A proline sits beside a phenylalanine in a short loop between two strands of the target, a VOC domain-containing protein. The binder is a nanobody, and its residues, like the target's, are numbered sequentially along the chain rather than by an antibody scheme. All structures and changes in binding described here are predicted, not measured.

Target sequence: MILGVDHVQITIPKGAEEEGKSFYCDILGLKEVEKPDSLKGRGGFWLEAGSLQVHVGTEEGFDRLSTKAHVAYQVEDISFWRDRLSENKIEIFDSVPIPGFERFEFRDPFGNRVEMIQEIK

Starting nanobody: EVQLVESGGGLVQPGGSLRLSCAASGFDLSKSFMSWVRQAPGKGLEWVSYILAYFGITNYADSVKGRFTISRDNSKNTLYLQMNSLRAEDTASYYCARPNPFDGDIYVWGQGTLVTVSS

Co-folded model of the target and the binder:
Amino acid sequence: MILGVDHVQITIPKGAEEEGKSFYCDILGLKEVEKPDSLKGRGGFWLEAGSLQVHVGTEEGFDRLSTKAHVAYQVEDISFWRDRLSENKIEIFDSVPIPGFERFEFRDPFGNRVEMIQEIK
Amino acid sequence: EVQLVESGGGLVQPGGSLRLSCAASGFDLSKSFMSWVRQAPGKGLEWVSYILAYFGITNYADSVKGRFTISRDNSKNTLYLQMNSLRAEDTASYYCARPNPFDGDIYVWGQGTLVTVSS
């Protein structure tokens, strides 16, 4: 039986770890977690997102704009995130509606597609 | 209102250089996904280069890689395309563009600037 998702992986350019933490930790508020010693030499960093992790690896030669693949972050207050992203001058785009939800999308500084979503009860 | 105004086109010999400028108004260029596209006479649009928001990560079409450089000056809210080692096939109208980063539809265009590479 599959029990759930343990982690997701995204990538950024090699050497962009400080920029990545500036966005994902400082602006998005995700907490960095320590990588196992066996993996510390590979670059990148790991984040905690609720009950699962986001693993940020490094990758060159990839056009991140060429794919629809993305992470959708479940948020408690989507209006707060609209304001915070706007304050940091991140352009956001409304997505095709899903009944019962509010959501929007943006590109992170590296071109990764990102969604924020909140269930409306 | 959002506007983009290109300049710097002209006639140049093969092997020459030109620098195109795109003055942006009505938005913060440093926080926007920006691109250059071109259209040769009688041809469709060809993507040339893009620059991402924030850290300014760039990419180029294979046909211009190593010869063209996209950049921006945030203090002037201006986008640039430095074109070196120009060839006859680079002859086109060049447009500064603000595309939708999810489907590539362009929702803000400049008027274009003509570059002619000819002996």

Each round makes substitutions in the binder and compares the result with the baseline, the best design so far. The starting nanobody has no reliably modelled position on the target, so its contacts are unknown.

Round 1 combines D28G and F33Y in CDR1 with N59L in CDR2. The variant should bind less tightly than the baseline. It too lacks a reliable placement, and the three effects cannot be separated.

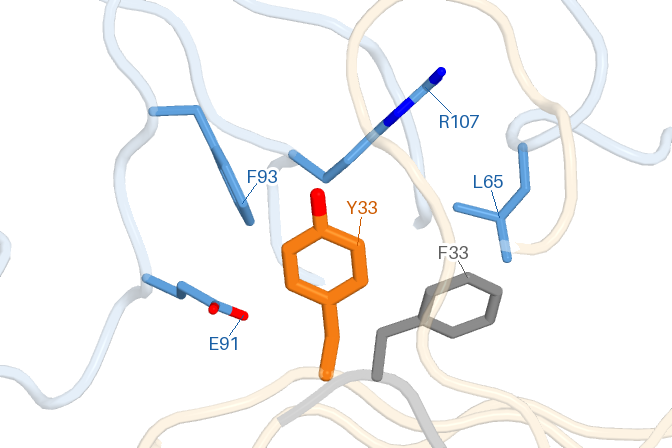
F33Y near target L65, E91, F93 and R107, with the old side chain gray, the new one orange and target residues blue. These views use one predicted model apiece and draw its polar contacts as dashes; some don't hold up in repeat predictions, and the text doesn't count them.

Round 2 puts a positive charge into CDR2 with I57R. Carrying it, the binder is expected to attach less firmly. No dependable complex emerges to show why.

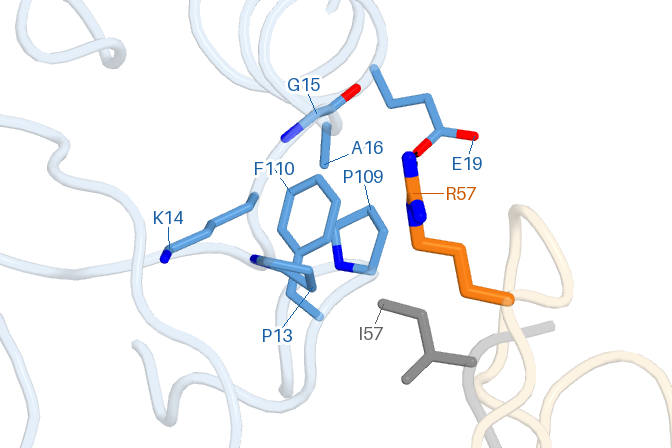
I57R near target P13, E19, P109 and F110.

Round 3 joins D28I in CDR1 to Y54W and N59H in CDR2. Together they are predicted to disfavor binding. The docking stays uncertain, and no single substitution can be blamed.

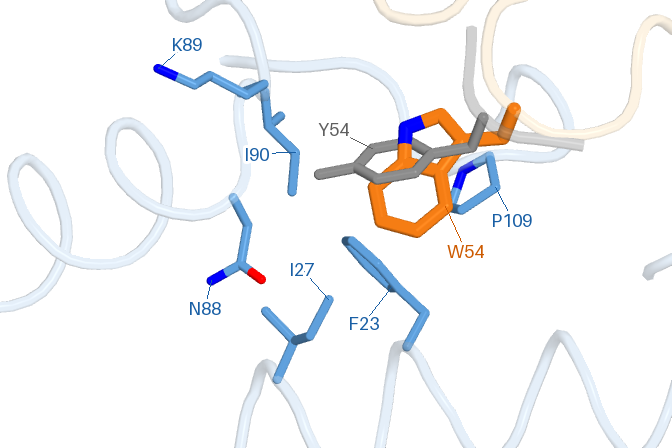
Y54W near target F23, I27, I90 and P109.

Round 4 exchanges an amide for a hydrophobic side chain in CDR3 with N100L. Modelled binding underperforms the baseline, again without contacts to interpret.

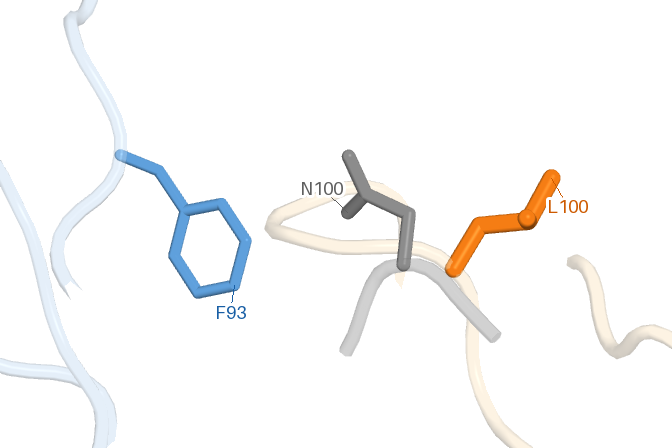
N100L near target F93.

Round 5 removes an aromatic ring from CDR2 with Y50L. The predicted affinity is about level with the baseline. The binder remains unplaced, and Y50 is kept.

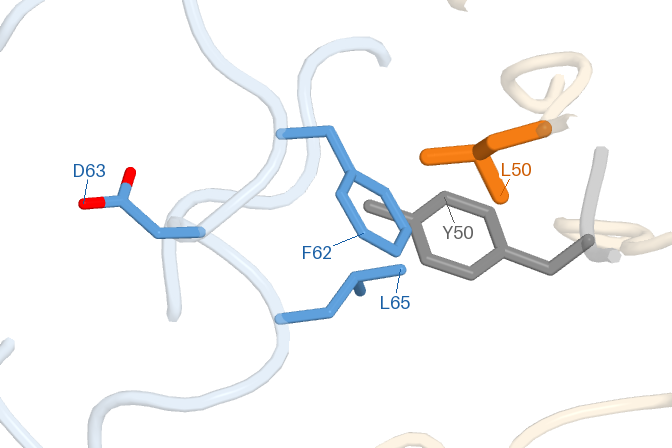
Y50L near target F62, D63 and L65.

Round 6 alters CDR2 with Y50F, Y54L and I57W. The computed variant looks like a worse binder. Its orientation is unresolved, and the starting sequence remains the baseline.

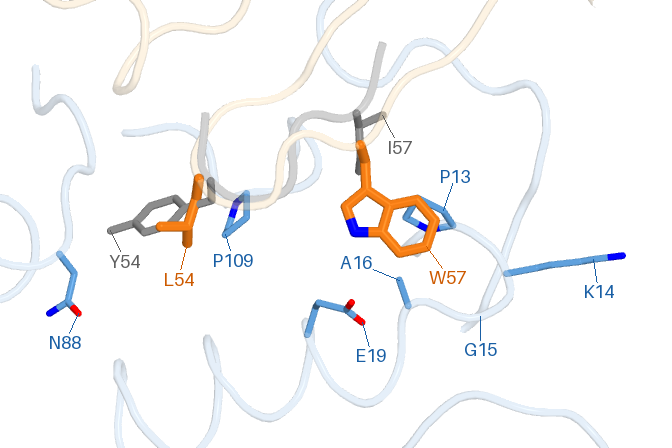
I57W and Y54L near target P13, E19, N88 and P109.

Round 7 replaces an aromatic residue of CDR3 with a charged one, F102R. This variant should bind more tightly, and it becomes the baseline. The complex is now modelled with confidence: R102 lies against target F93, hydrogen-bonds to the backbone of target D94, and uses its own backbone to bond with target R107. Arginine probably suits this spot because its long stem can cover a ring while its tip donates hydrogen bonds, which phenylalanine cannot do.

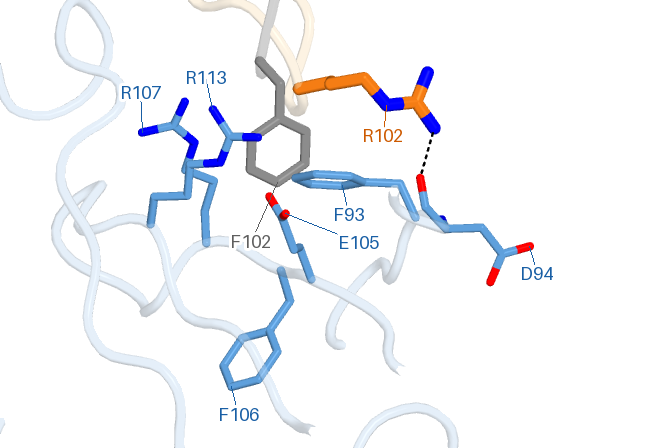
F102R near target F93, D94, R107 and R113.

Round 8 introduces L52K, Y54F and G104T. In the baseline, L52 touches target F110, Y54 rests on target I27, I90 and P109, and G104 forms a backbone-to-backbone hydrogen bond with target L65. The variant is expected to attach far less firmly. It loses its defined placement and is dropped. A charge beside F110 or a branched side chain at the close backbone contact could each be responsible.

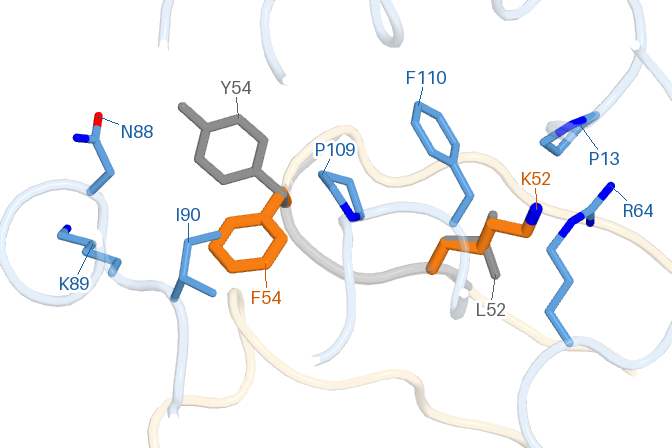
Y54F and L52K, with the variant laid onto the earlier design's pose, near target I90, P109 and F110.

Round 9 combines F33L, Y54W and R102D. F33 lies against target L65, R107, P109, F110 and G111, while Y54 and R102 make the contacts already described. The set is predicted to disfavor binding strongly, and the binder can no longer be positioned. Aspartate lacks the reach and donor groups of arginine, a plausible cause, although the other substitutions may contribute.

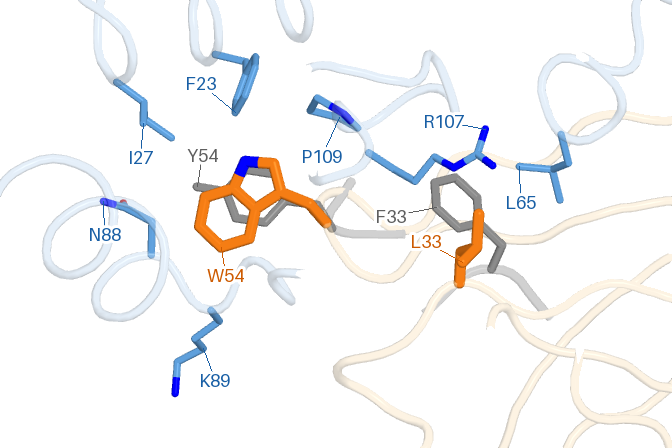
F33L and Y54W near target I27, L65, R107 and P109.

Round 10 makes F33T alone, at the ring lying between target L65 and the P109 loop. Computed binding underperforms the baseline, and F33 stays. The placement again becomes uncertain, which suggests that threonine is too small and polar to cover this patch.

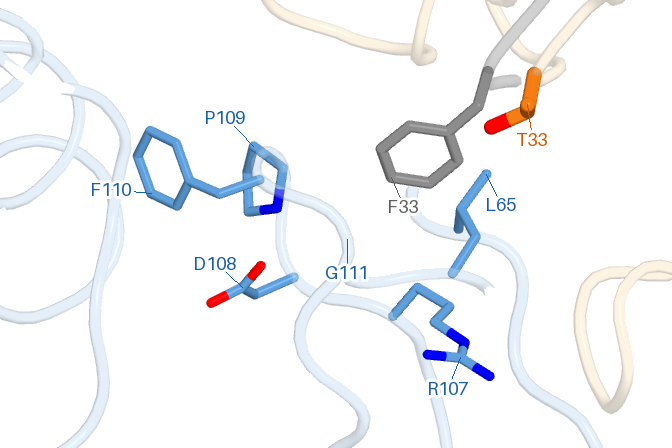
F33T near target L65, R107, P109 and F110.

Round 11 applies L52S to the CDR2 leucine touching target F110. The result is a predicted gain in affinity and a new baseline. S52 sits against target P109 and hydrogen-bonds to its backbone. The binder also shifts, bringing W47 onto target D63 and Y50 onto D63 and L65, while K31, Y54 and F55 leave target K89, P109 and E19, respectively. The smaller side chain probably lets this face settle closer.

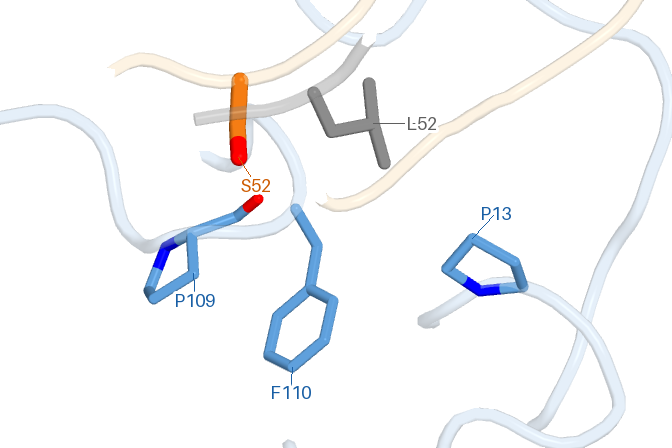
L52S near target P13, P109 and F110.

Round 12 tests I57Y, where the isoleucine contacts target E19 and F110. In the model this looks like a much worse binder, so I57 is retained. Y57 keeps only F110, and binder S52 loses its packing on P109. The larger ring may push CDR2 away from the target loop.

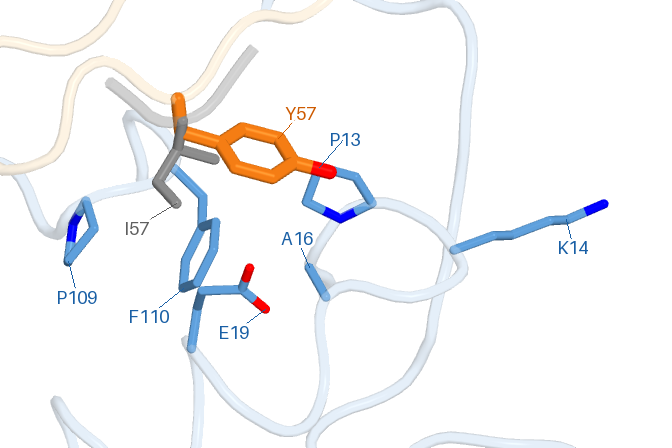
I57Y near target E19, P109 and F110.

Round 13 brings together S32K in CDR1 and A53G and Y54G in CDR2. Neither S32 nor A53 has a persistent contact, and Y54 now lies on target K89. The variant should bind more tightly, and all three substitutions are carried forward. K32 forms a salt bridge with target E91, both glycines merely graze K89, and binder F55 gains target I27. The charge pair and a roomier CDR2 may both help, but neither is tested alone.

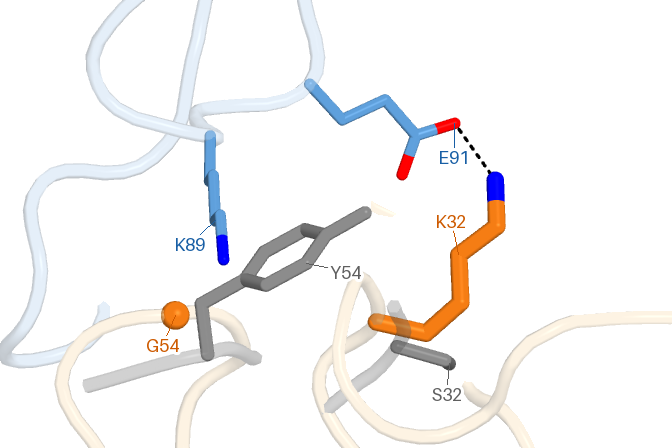
Y54G and S32K near target K89 and E91.

Round 14 makes L29F and K31I, at two CDR1 positions without lasting target contacts. Carrying both, the binder is expected to attach more firmly, and it becomes the baseline. I31 packs against target E91, whereas F29 still has no stable partner. Binder Y50 gains target F110, and S52 loses its hydrogen bond to P109, so that bond appears dispensable. The added packing may explain the gain, though an indirect effect of F29 on the loop is possible.

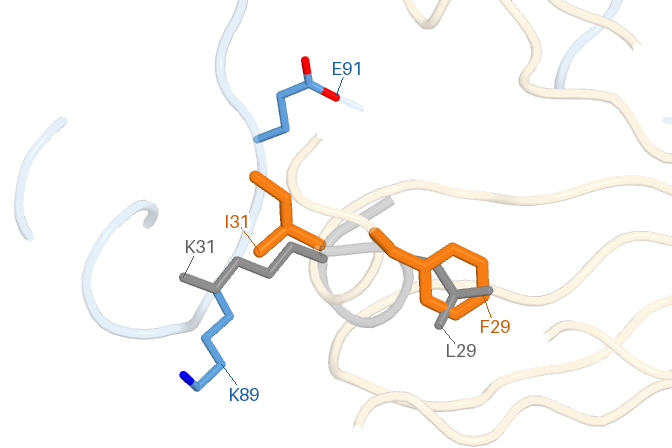
K31I and L29F near target K89 and E91.

Round 15 removes a CDR2 ring with F55G, where the phenylalanine covers target I27, I90 and P109. This is predicted to disfavor binding and is not kept. G55 holds no contact, binder S52 and I57 both leave P109, and Y50 leaves F110. W47 gains target G61 and Y50 bonds to target R64, but these apparently cannot replace the hydrophobic packing.

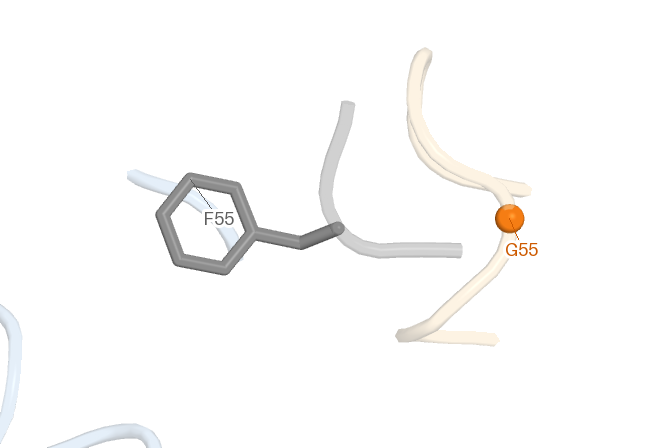
F55G, with the old binder laid onto the new pose and no target residue close enough to be drawn.

Round 16 pairs S35L with S52W. S35 only brushes target L65, and S52 rests on target P109. Modelled binding falls far below the baseline, and both serines stay. L35 makes no sustained contact, while W52 touches target I90 as well as P109. The contacts alone do not explain so large a loss; crowding at either position may.

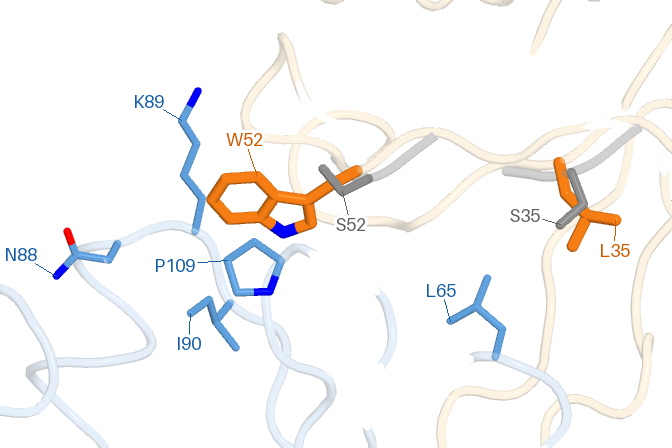
S52W and S35L near target L65, I90 and P109.

Round 17 tries I57Y on the present baseline, in which I57 touches target E19, P109 and F110. It gives a predicted loss of affinity and is set aside. Y57 again retains only F110 and S52 again leaves P109, although binder Y50 gains a hydrogen bond to the backbone of target R64. The repetition suggests that tyrosine fits this position poorly.

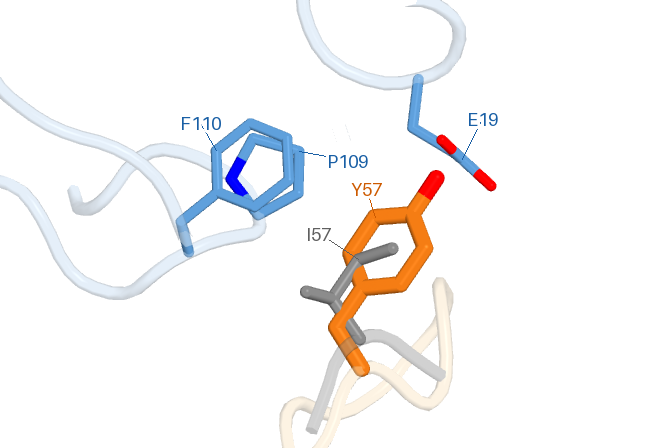
I57Y near target E19, P109 and F110.

Round 18 combines F55L with I57Y. F55 spans target I27, I90 and P109, and I57 meets target E19, P109 and F110. The computed variant looks like a worse binder, and the baseline stands. Here Y57 preserves all three contacts and Y50 bonds to the R64 backbone, but L55 has no steady hold on the target. Leucine may lack the reach of the ring, though tyrosine could still carry a cost of its own.

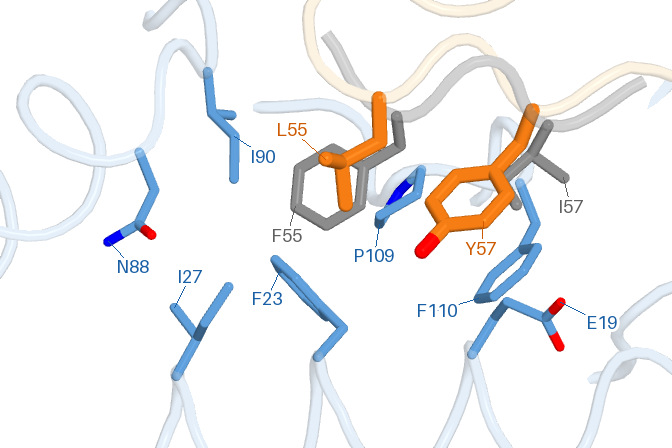
I57Y and F55L near target E19, I27, I90, P109 and F110.

The best design overall is that of round 14, which carries L29F, K31I, S32K, L52S, A53G, Y54G and F102R. It has a confidently modelled interface and is predicted to bind far better than the starting nanobody.

Final nanobody: EVQLVESGGGLVQPGGSLRLSCAASGFDFSIKFMSWVRQAPGKGLEWVSYISGGFGITNYADSVKGRFTISRDNSKNTLYLQMNSLRAEDTASYYCARPNPRDGDIYVWGQGTLVTVSS

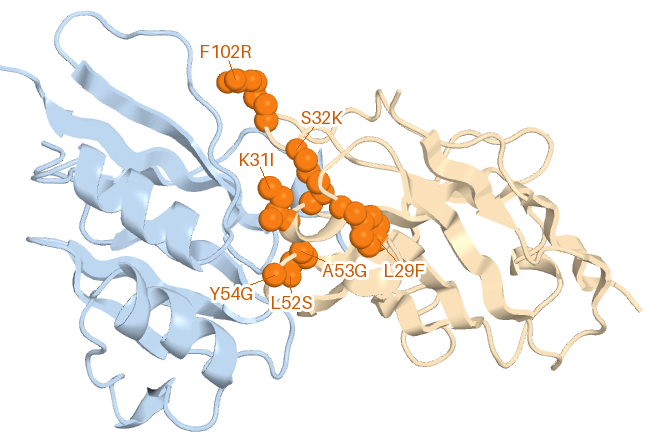
The whole final complex, with the target pale blue, the binder pale orange and side chains that differ from the start as orange spheres.

The predictions favor a binder that surrounds target P109 and F110 with well-fitted, mostly hydrophobic side chains. Phenylalanine at binder position 33 links this loop to target L65, and phenylalanine at 55 links it to I27 and I90. A small serine at 52 and an isoleucine at 57 complete the fit. In CDR3, the predictions favor arginine at 102, which packs on target F93 and bonds to the D94 backbone.

Lysine at binder position 32 and isoleucine at 31 suit target E91, although each arrived with other substitutions. Binder W47, Y50, N59, K65 and G104 hold the target stretch from E60 to L65, but their individual value in this complex is not established. The predictions argue against shrinking the rings at 33 and 55, placing tyrosine at 57, or giving up arginine at 102. Less certainly, they also disfavor bulk or charge at 52.